# Fitting a helical minibinder to secondary thiamine-phosphate synthase

Greasy side chains and polar backbone lie side by side at this site on the secondary thiamine-phosphate synthase enzyme. A binder must cover the hydrophobic parts of its helices and strands without leaving buried polar groups short of partners. We start from a 69-residue minibinder with two helices.

Target sequence: MTVVTKTFSFQSKGRDDMIDITSNVQDSLTASGLTSGIVIVFVPGSTASITTIEYEPGLLKDFPRAMEKLAPREAHYDHDARWGDGNGHSHVRASTIGPSLVVPFQNGRLMLGTWQQIIFIDFDNRPRSRNVIVQAMGE

Starting binder: NKEALIKFLESLIKKKRKEAELLEDMENKSKDEEVRRRLQSKQRSLKDQIEVLWRKIEELRGESGEFSQ

Predicted starting complex, target first:
């Protein structure tokens, strides 16, 4: 078994910015030289998440609406009262969705469904640079 | 609209259970002790996340005032 770790970076707009990173993950996997196994996709930070979605205009509206119901921007958060940064909702959203995703691969290709993309989501309030770690394990 | 959120959380649990299965399969294939330990740690993290999601679902269902016979 071989473990290969790759990292890529990009600018995020914040405020539920949803970025299709499928090609970035596949490119990292291809660069690893591994042909079968699993890939772990991880975002360092407490205000962003990795998951899958069908990346189409309807769901790109529906997902933020679901997040607003889960952890409203306008709700009271003890985090905000203590630290004053106004992003308590972003921490709750990120911890609920999770910071990572595990995807199997075969023949050097991610085993995703036809209508399934890997997305990065930045829940924080303002634009920033984010790193994503792609750790492939296998042969 | 609590039902839609509950279905979303249930779908997320399903995804995380599949991920835990993938990690377990990889752990069973690995002979490297450090890799096995990392995979076990990630499996525990997913199980903890699933438990949190179930508690959220229970809270949402309790708020709806459902009755059982």
């Amino acid at each position: 078994m071989t473990v290969v770790t790759k990292t890529f970076s990009f600018q995020s707009k914040g405020r539920d910015d949803m970025i299709d990173i499928t090609s970035n993950v596949q490119d990292s996997l291809t660069a690893s030289g591994l042909t079968s196994g699993i890939v772990i996709v991880f975002v360092p930070g407490s205000t962003a998440s990795i998951t899958t979605i069908e990346y189409e205009p309807g769901l790109l509206k529906d997902f933020p609406r679901a997040m607003e119901k889960l952890a409203p921007r306008e709700a009271h958060y003890d985090h905000d009262a203590r630290w004053g940064d106004g992003n308590g909702h972003s921490h709750v959203r990120a911890s609920t969705i999770g910071p990572s995703l595990v995807v199997p691969f075969q023949n050097g290709r991610l085993m995703l469904g036809t209508w399934q993309q890997i997305i990065f989501i930045d829940f924080d309030n303002r634009p920033r640079s984010r790193n994503v770690i792609v750790q492939a394990m296998g042969e | 609209n609590k039902e839609a959120l509950i279905k979303f959380l249930e779908s997320l649990i399903k995804k995380k259970r599949k991920e835990a299965e993938l990690l377990e399969d990889m752990e069973n294939k690995s002979k490297d002790e450090e890799v096995r330990r990392r995979l076990q740690s990630k499996q525990r993290s997913l199980k903890d996340q699933i438990e949190v999601l179930w508690r959220k679902i229970e809270e949402l269902r309790g708020e709806s005032g459902e009755f059982s016979q």

All structures and binding changes here come from a model's assessment of each interface, and none is measured. Each candidate is built on, and compared with, the best design so far, which I call the working design.

## 1. E19P+L39F

Glu19, in the binder's first helix, lies against target Leu101 and Val102 and hydrogen-bonds to the Val102 backbone. Binder Leu39, in the second helix, touches target Met137. Together, E19P+L39F greatly weakens predicted affinity, and the model cannot place the binder reliably. Proline cannot make that hydrogen bond and tends to kink helices, but the phenylalanine could be just as responsible.

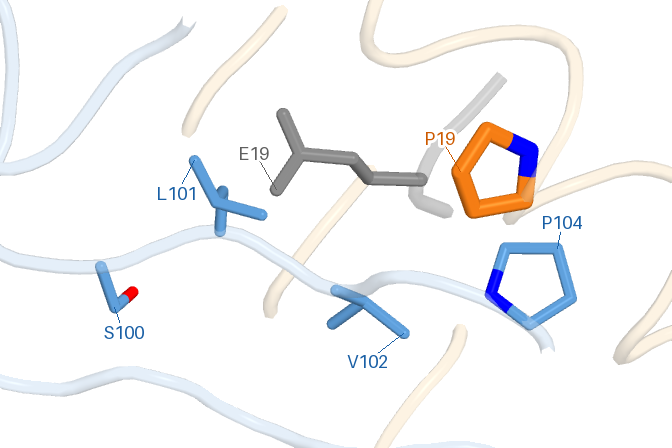
E19P near target Leu101 and Val102, with the old side chain gray, the new one orange and target residues blue. These views use one predicted model apiece and draw its polar contacts as dashes; the text follows the consensus of the predictions, so the two can differ.

## 2. L9F+L23M

Both positions are in the binder's first helix, where Leu9 grazes target Thr96 and Leu23 rests on target Val102. Incorporating L9F+L23M is expected to reduce affinity sharply. No dependable docking emerges, so we cannot tell whether the bulkier ring or the more flexible methionine is the trouble.

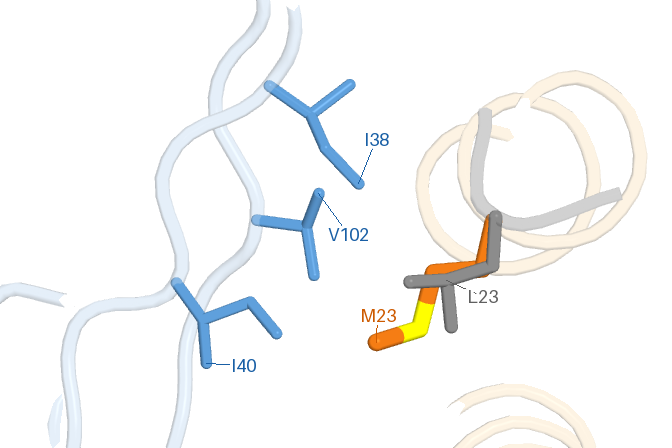
L23M beside target Ile38, Ile40 and Val102.

## 3. L39F

Now binder Leu39, the neighbor of target Met137, changes alone. This variant is predicted to bind far less tightly than the working design.

Phe39 keeps the Met137 contact and also reaches target Met1, but binder Met26 loses target Gly37 and binder Ser30 loses Met1. The ring probably crowds an already fitted corner. This substitution could by itself account for the result of candidate 1.

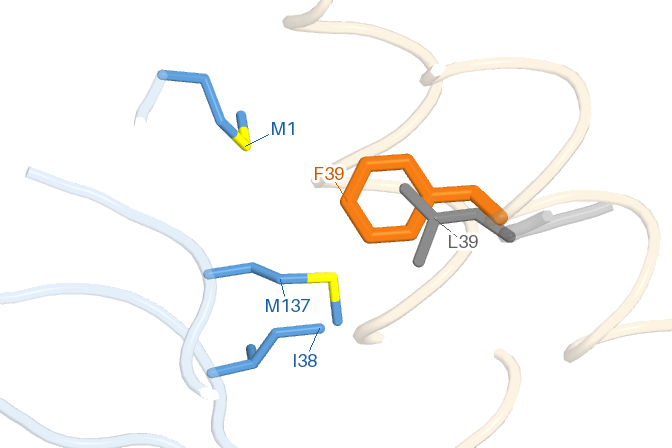
L39F among target Met1, Ile38 and Met137.

## 4. L12Y+L22Y

In the first helix, binder Leu12 sits on target Ile97, and binder Leu22 nestles against target Ile38, Val102 and Pro104. Once L12Y+L22Y is made, the modelled interaction is severely undermined, leaving no trustworthy arrangement. Both leucines face hydrophobic surface, where a tyrosine's bulk and hydroxyl may be hard to accommodate, though neither is tested alone.

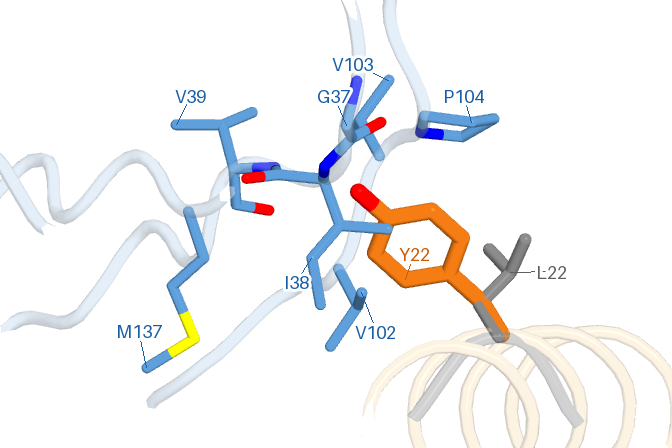
L22Y, overlaid on the earlier design's pose, near target Ile38, Val102 and Pro104.

## 5. N1F

Asn1, at the binder's amino terminus, leans on target Lys69. With N1F applied, predicted binding is greatly reduced, and the binder's position becomes uncertain. Asparagine can cap a helix and phenylalanine cannot, which may matter, but the one peripheral contact does not explain so large an effect.

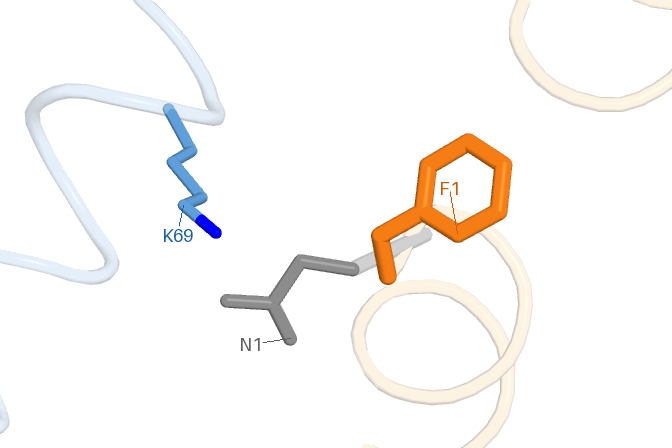
N1F next to target Lys69.

## 6. N1Q+E19F+Q49Y

Binder Asn1 touches target Lys69, and binder Glu19 bonds to the target's Val102 backbone. Gln49, in the binder's second helix, only brushes target Ile97 and Gly98. The combination weakens computed affinity drastically and gives no convincing complex. Phenylalanine at 19 cannot accept the backbone hydrogen bond, a plausible cost, but the other substitutions may contribute.

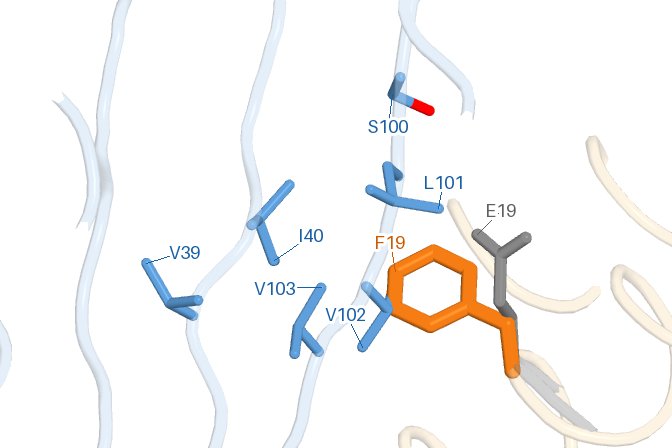
E19F, superimposed on the earlier design's pose, near target Ile40, Leu101 and Val102.

## 7. E19Y+L22W+L39M

All three binder positions face the target's strands: Glu19 at Leu101 and Val102, Leu22 at Ile38, Val102 and Pro104, and Leu39 at Met137. Incorporating these substitutions is predicted to reduce affinity steeply, with no settled binding mode. Large rings on successive helical turns may hold the binder off the strands, although Met39 cannot be excluded as a cause.

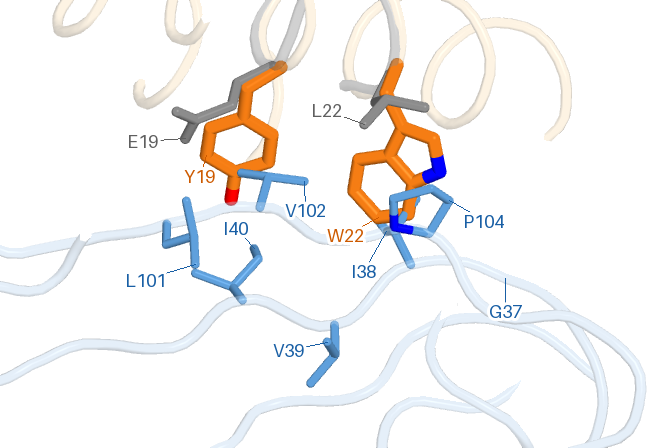
E19Y and L22W, placed on the earlier design's pose, around target Ile38, Leu101, Val102 and Pro104.

## 8. K2N+E19D

Binder Lys2, at the start of the first helix, has no persistent partner, while binder Glu19 touches target Leu101 and bonds to the Val102 backbone. This variant is predicted to bind more tightly than the working design.

Asn2 hydrogen-bonds to target Lys69, and removing the binder's lysine may also ease repulsion there. Asp19 loses the Leu101 contact but keeps its packing and backbone bond with Val102, perhaps at less cost in flexibility. Either could supply the gain, and both are carried forward.

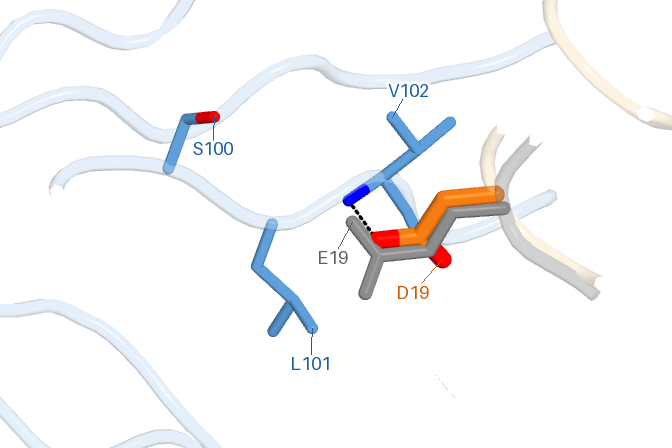
E19D beside target Ser100, Leu101 and Val102.

## 9. Q49R

In the new working design, binder Gln49 just skims target Gly98. Once Q49R is made, the predicted interaction is preserved at about the same strength.

Arg49 reaches target Ser95, lying against it and hydrogen-bonding to its backbone, while binder Asp19 picks up target Leu101. The cost of desolvating and ordering a long, charged side chain may cancel the benefit. Gln49 stays.

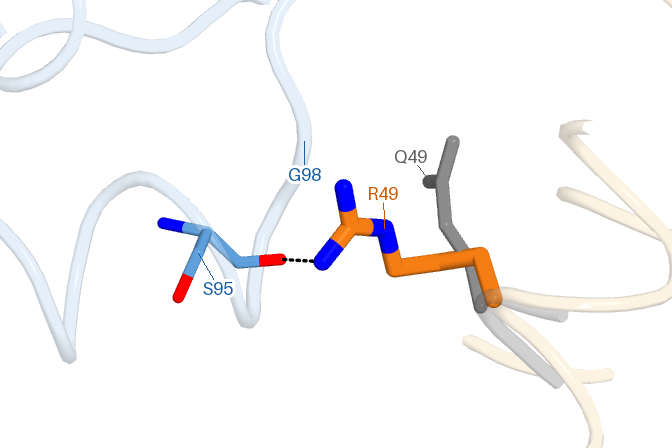
Q49R near target Ser95 and Gly98.

## 10. Q49R+G65A

The same replacement of binder Gln49, beside target Gly98, is paired with one at Gly65, in the binder's tail and without a lasting target contact. With both applied, modelled binding is roughly maintained.

Arg49 again bonds to the target's Ser95 backbone, and Ala65 finds no partner. Binder Leu12 gains target Thr96 and binder Asp19 gains target Leu101, while binder Lys56 loses target Leu70. These shifts seem to amount to little, and neither substitution is kept.

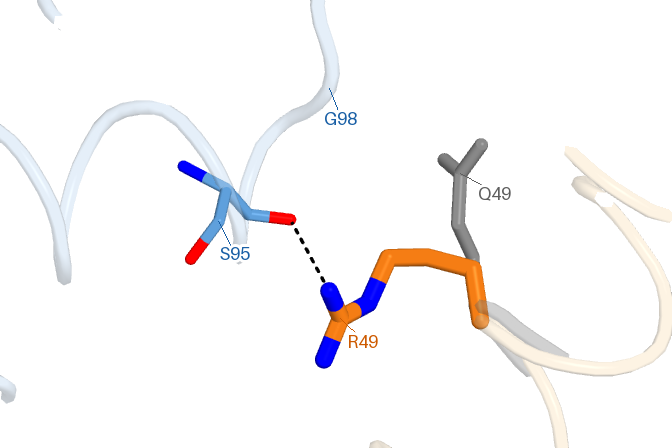
Q49R with target Ser95 and Gly98.

## 11. K15E+Q49R+V52M

Lys15, in the binder's first helix, hydrogen-bonds to target Thr51 and Thr52. In its second helix, Gln49 skims target Gly98 and Val52 makes no regular contact. The triple substitution improves predicted affinity.

Arg49 bonds to the target's Ser95 backbone and rests on Gly98, Met52 lightly touches target Ser95 and Thr96, and Glu15 has no stable partner in this model. These contacts do not readily explain the gain. Since Q49R alone was neutral, K15E, V52M or some cooperation is probably responsible. Glu15 could, for example, steady its helix by pairing with nearby binder lysines. All three enter the working design.

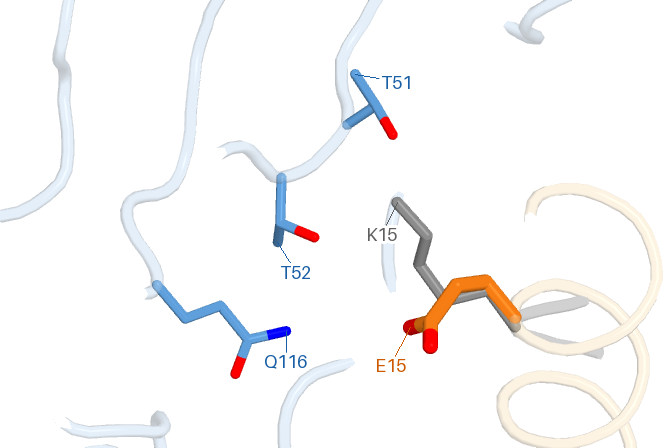
K15E near target Thr51, Thr52 and Gln116.

## 12. D19L+K56R

Binder Asp19 touches target Val102 and bonds to its backbone, and binder Lys56, in the second helix, lies on target Leu70. Incorporating D19L+K56R is expected to reduce affinity heavily, and no reliable complex forms in the model.

Leucine resembles aspartate in shape but cannot hydrogen-bond through its side chain. Every candidate lacking a carboxylate at 19 has fared badly, which suggests that the backbone bond matters. Each also carried other substitutions, here Arg56, so this remains an inference.

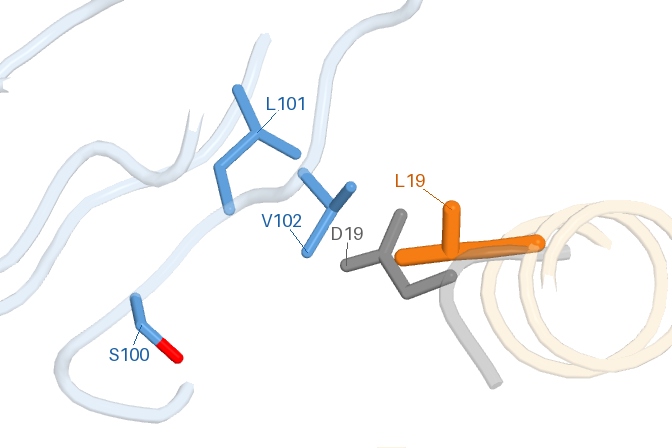
D19L against target Ser100, Leu101 and Val102.

## 13. S45A

Ser45 lies in the binder's second helix, with no consistent target contact. The S45A variant is predicted to bind about as tightly as the working design. Ala45 also stays clear of the target, and alanine's greater helix propensity brings no evident benefit. Serine is retained.

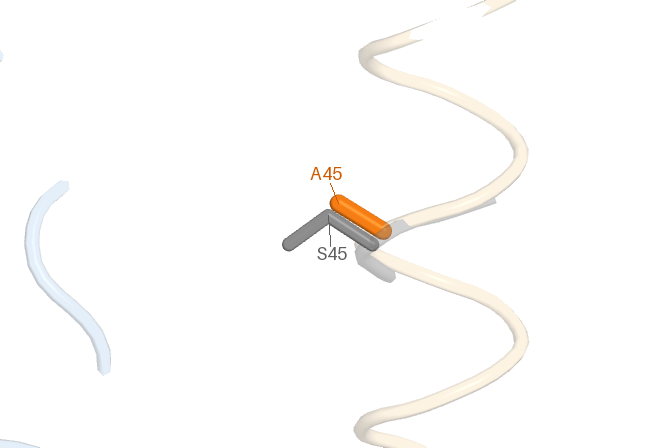
S45A, with no target residue close enough to be drawn.

## 14. A4L

Ala4, early in the binder's first helix, makes no sustained contact with the target. Once A4L is made, the computed interaction is strengthened.

Leu4 packs against Asp62 and Ala66 on a target helix. It probably covers surface that alanine was too short to reach, extending the hydrophobic patch formed by binder Leu5 and Phe8. As the only substitution, it earns the credit and joins the working design.

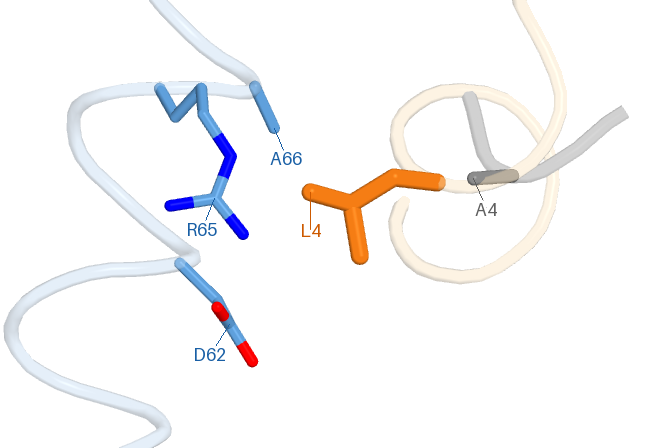
A4L alongside target Asp62, Arg65 and Ala66.

## 15. K16A

Lys16, midway along the binder's first helix, hydrogen-bonds to the backbone of target Ile97 and Ser100. With K16A applied, predicted binding is greatly reduced.

Ala16 has no steady hold on the target. Binder Glu15, which in the current working design does hydrogen-bond to target Thr51 and Thr52, loses those bonds too. The lysine's ammonium group likely ties down backbone carbonyls where a target helix runs into a loop, holding its own neighbor in register as well. Lys16 stays.

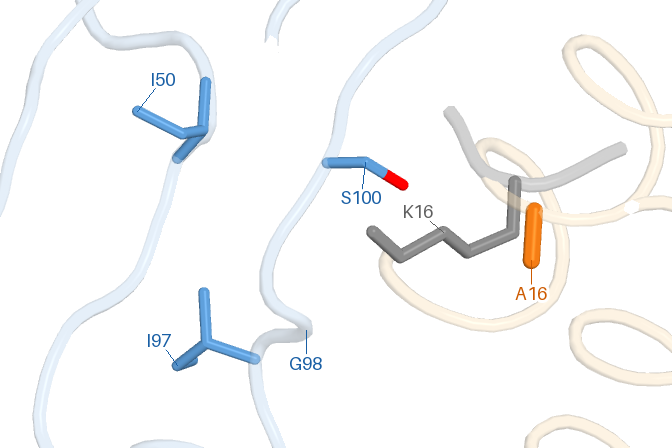
K16A near target Ile50, Ile97, Gly98 and Ser100.

## 16. S45A

Binder Ser45, which lacked a target partner earlier, is replaced again, now with Leu4 present. The substitution leaves predicted affinity essentially as is. Ala45 makes no contact, and although binder Leu23 loses target Ile40 and binder Arg49 loses target Gly98, both losses appear tolerable. The working design is unchanged.

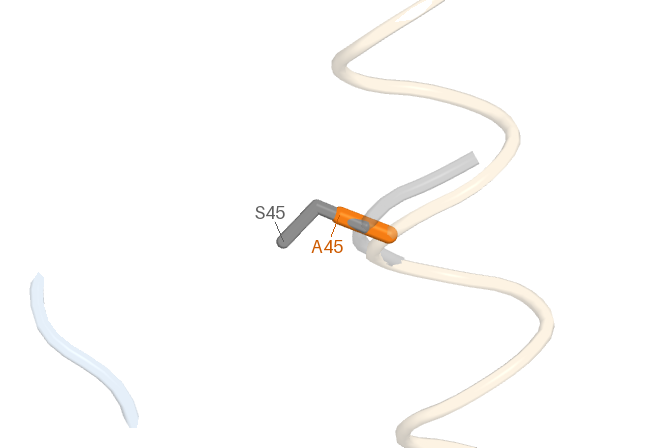
S45A, with no target residue within drawing range.

## What the target asks of a binder

The best design is candidate 14, which carries K2N+A4L+K15E+E19D+Q49R+V52M. It is predicted to bind far better than the start, and its interface is modelled with confidence.

Final sequence: NNELLIKFLESLIKEKRKDAELLEDMENKSKDEEVRRRLQSKQRSLKDRIEMLWRKIEELRGESGEFSQ

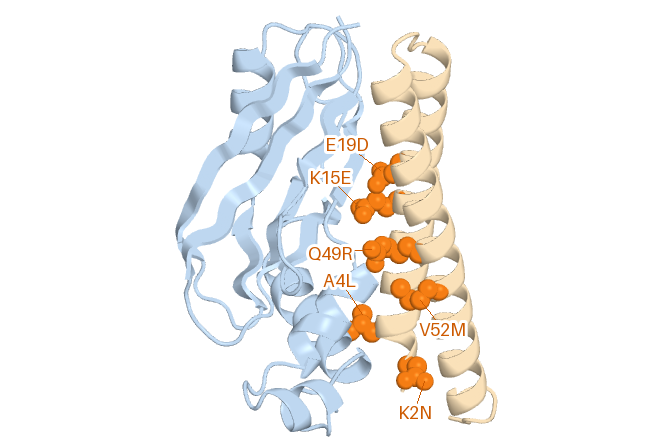
The whole final complex, with the target pale blue, the binder pale orange and side chains that differ from the start as orange spheres.

The predictions favor a first helix that is hydrophobic at both ends of its binding face and polar in the middle. At one end, binder Leu4, Leu5 and Phe8 cover the target helix running from Leu59 to Leu70, and binder Leu12 meets target Ile97. At the other, binder Leu22, Leu23 and Met26 cover the target's strands around Ile38, Ile40, Val102 and Met137.

Between them, the predictions favor lysine at binder position 16 for the target's Ile97 and Ser100 backbone, and probably a carboxylate at 19 for the Val102 backbone. Binder Glu15 bonds to target Thr51 and Thr52, though its own contribution is never isolated. The second helix adds Leu39 on target Met137 and Arg49 at the target's Ser95 backbone. Binder Asn2 and Met52 make no steady contacts in the final model, and position 45 tolerates serine or alanine.

The predictions argue against trimming Lys16 to alanine, against phenylalanine at 1 or 39 and, less directly, against nonpolar residues at 19 or aromatic replacements for the leucines at 12 and 22. They favor adding moderate hydrophobic bulk where a small residue falls short of the target, as at position 4, while preserving the hydrogen bonds to its backbone.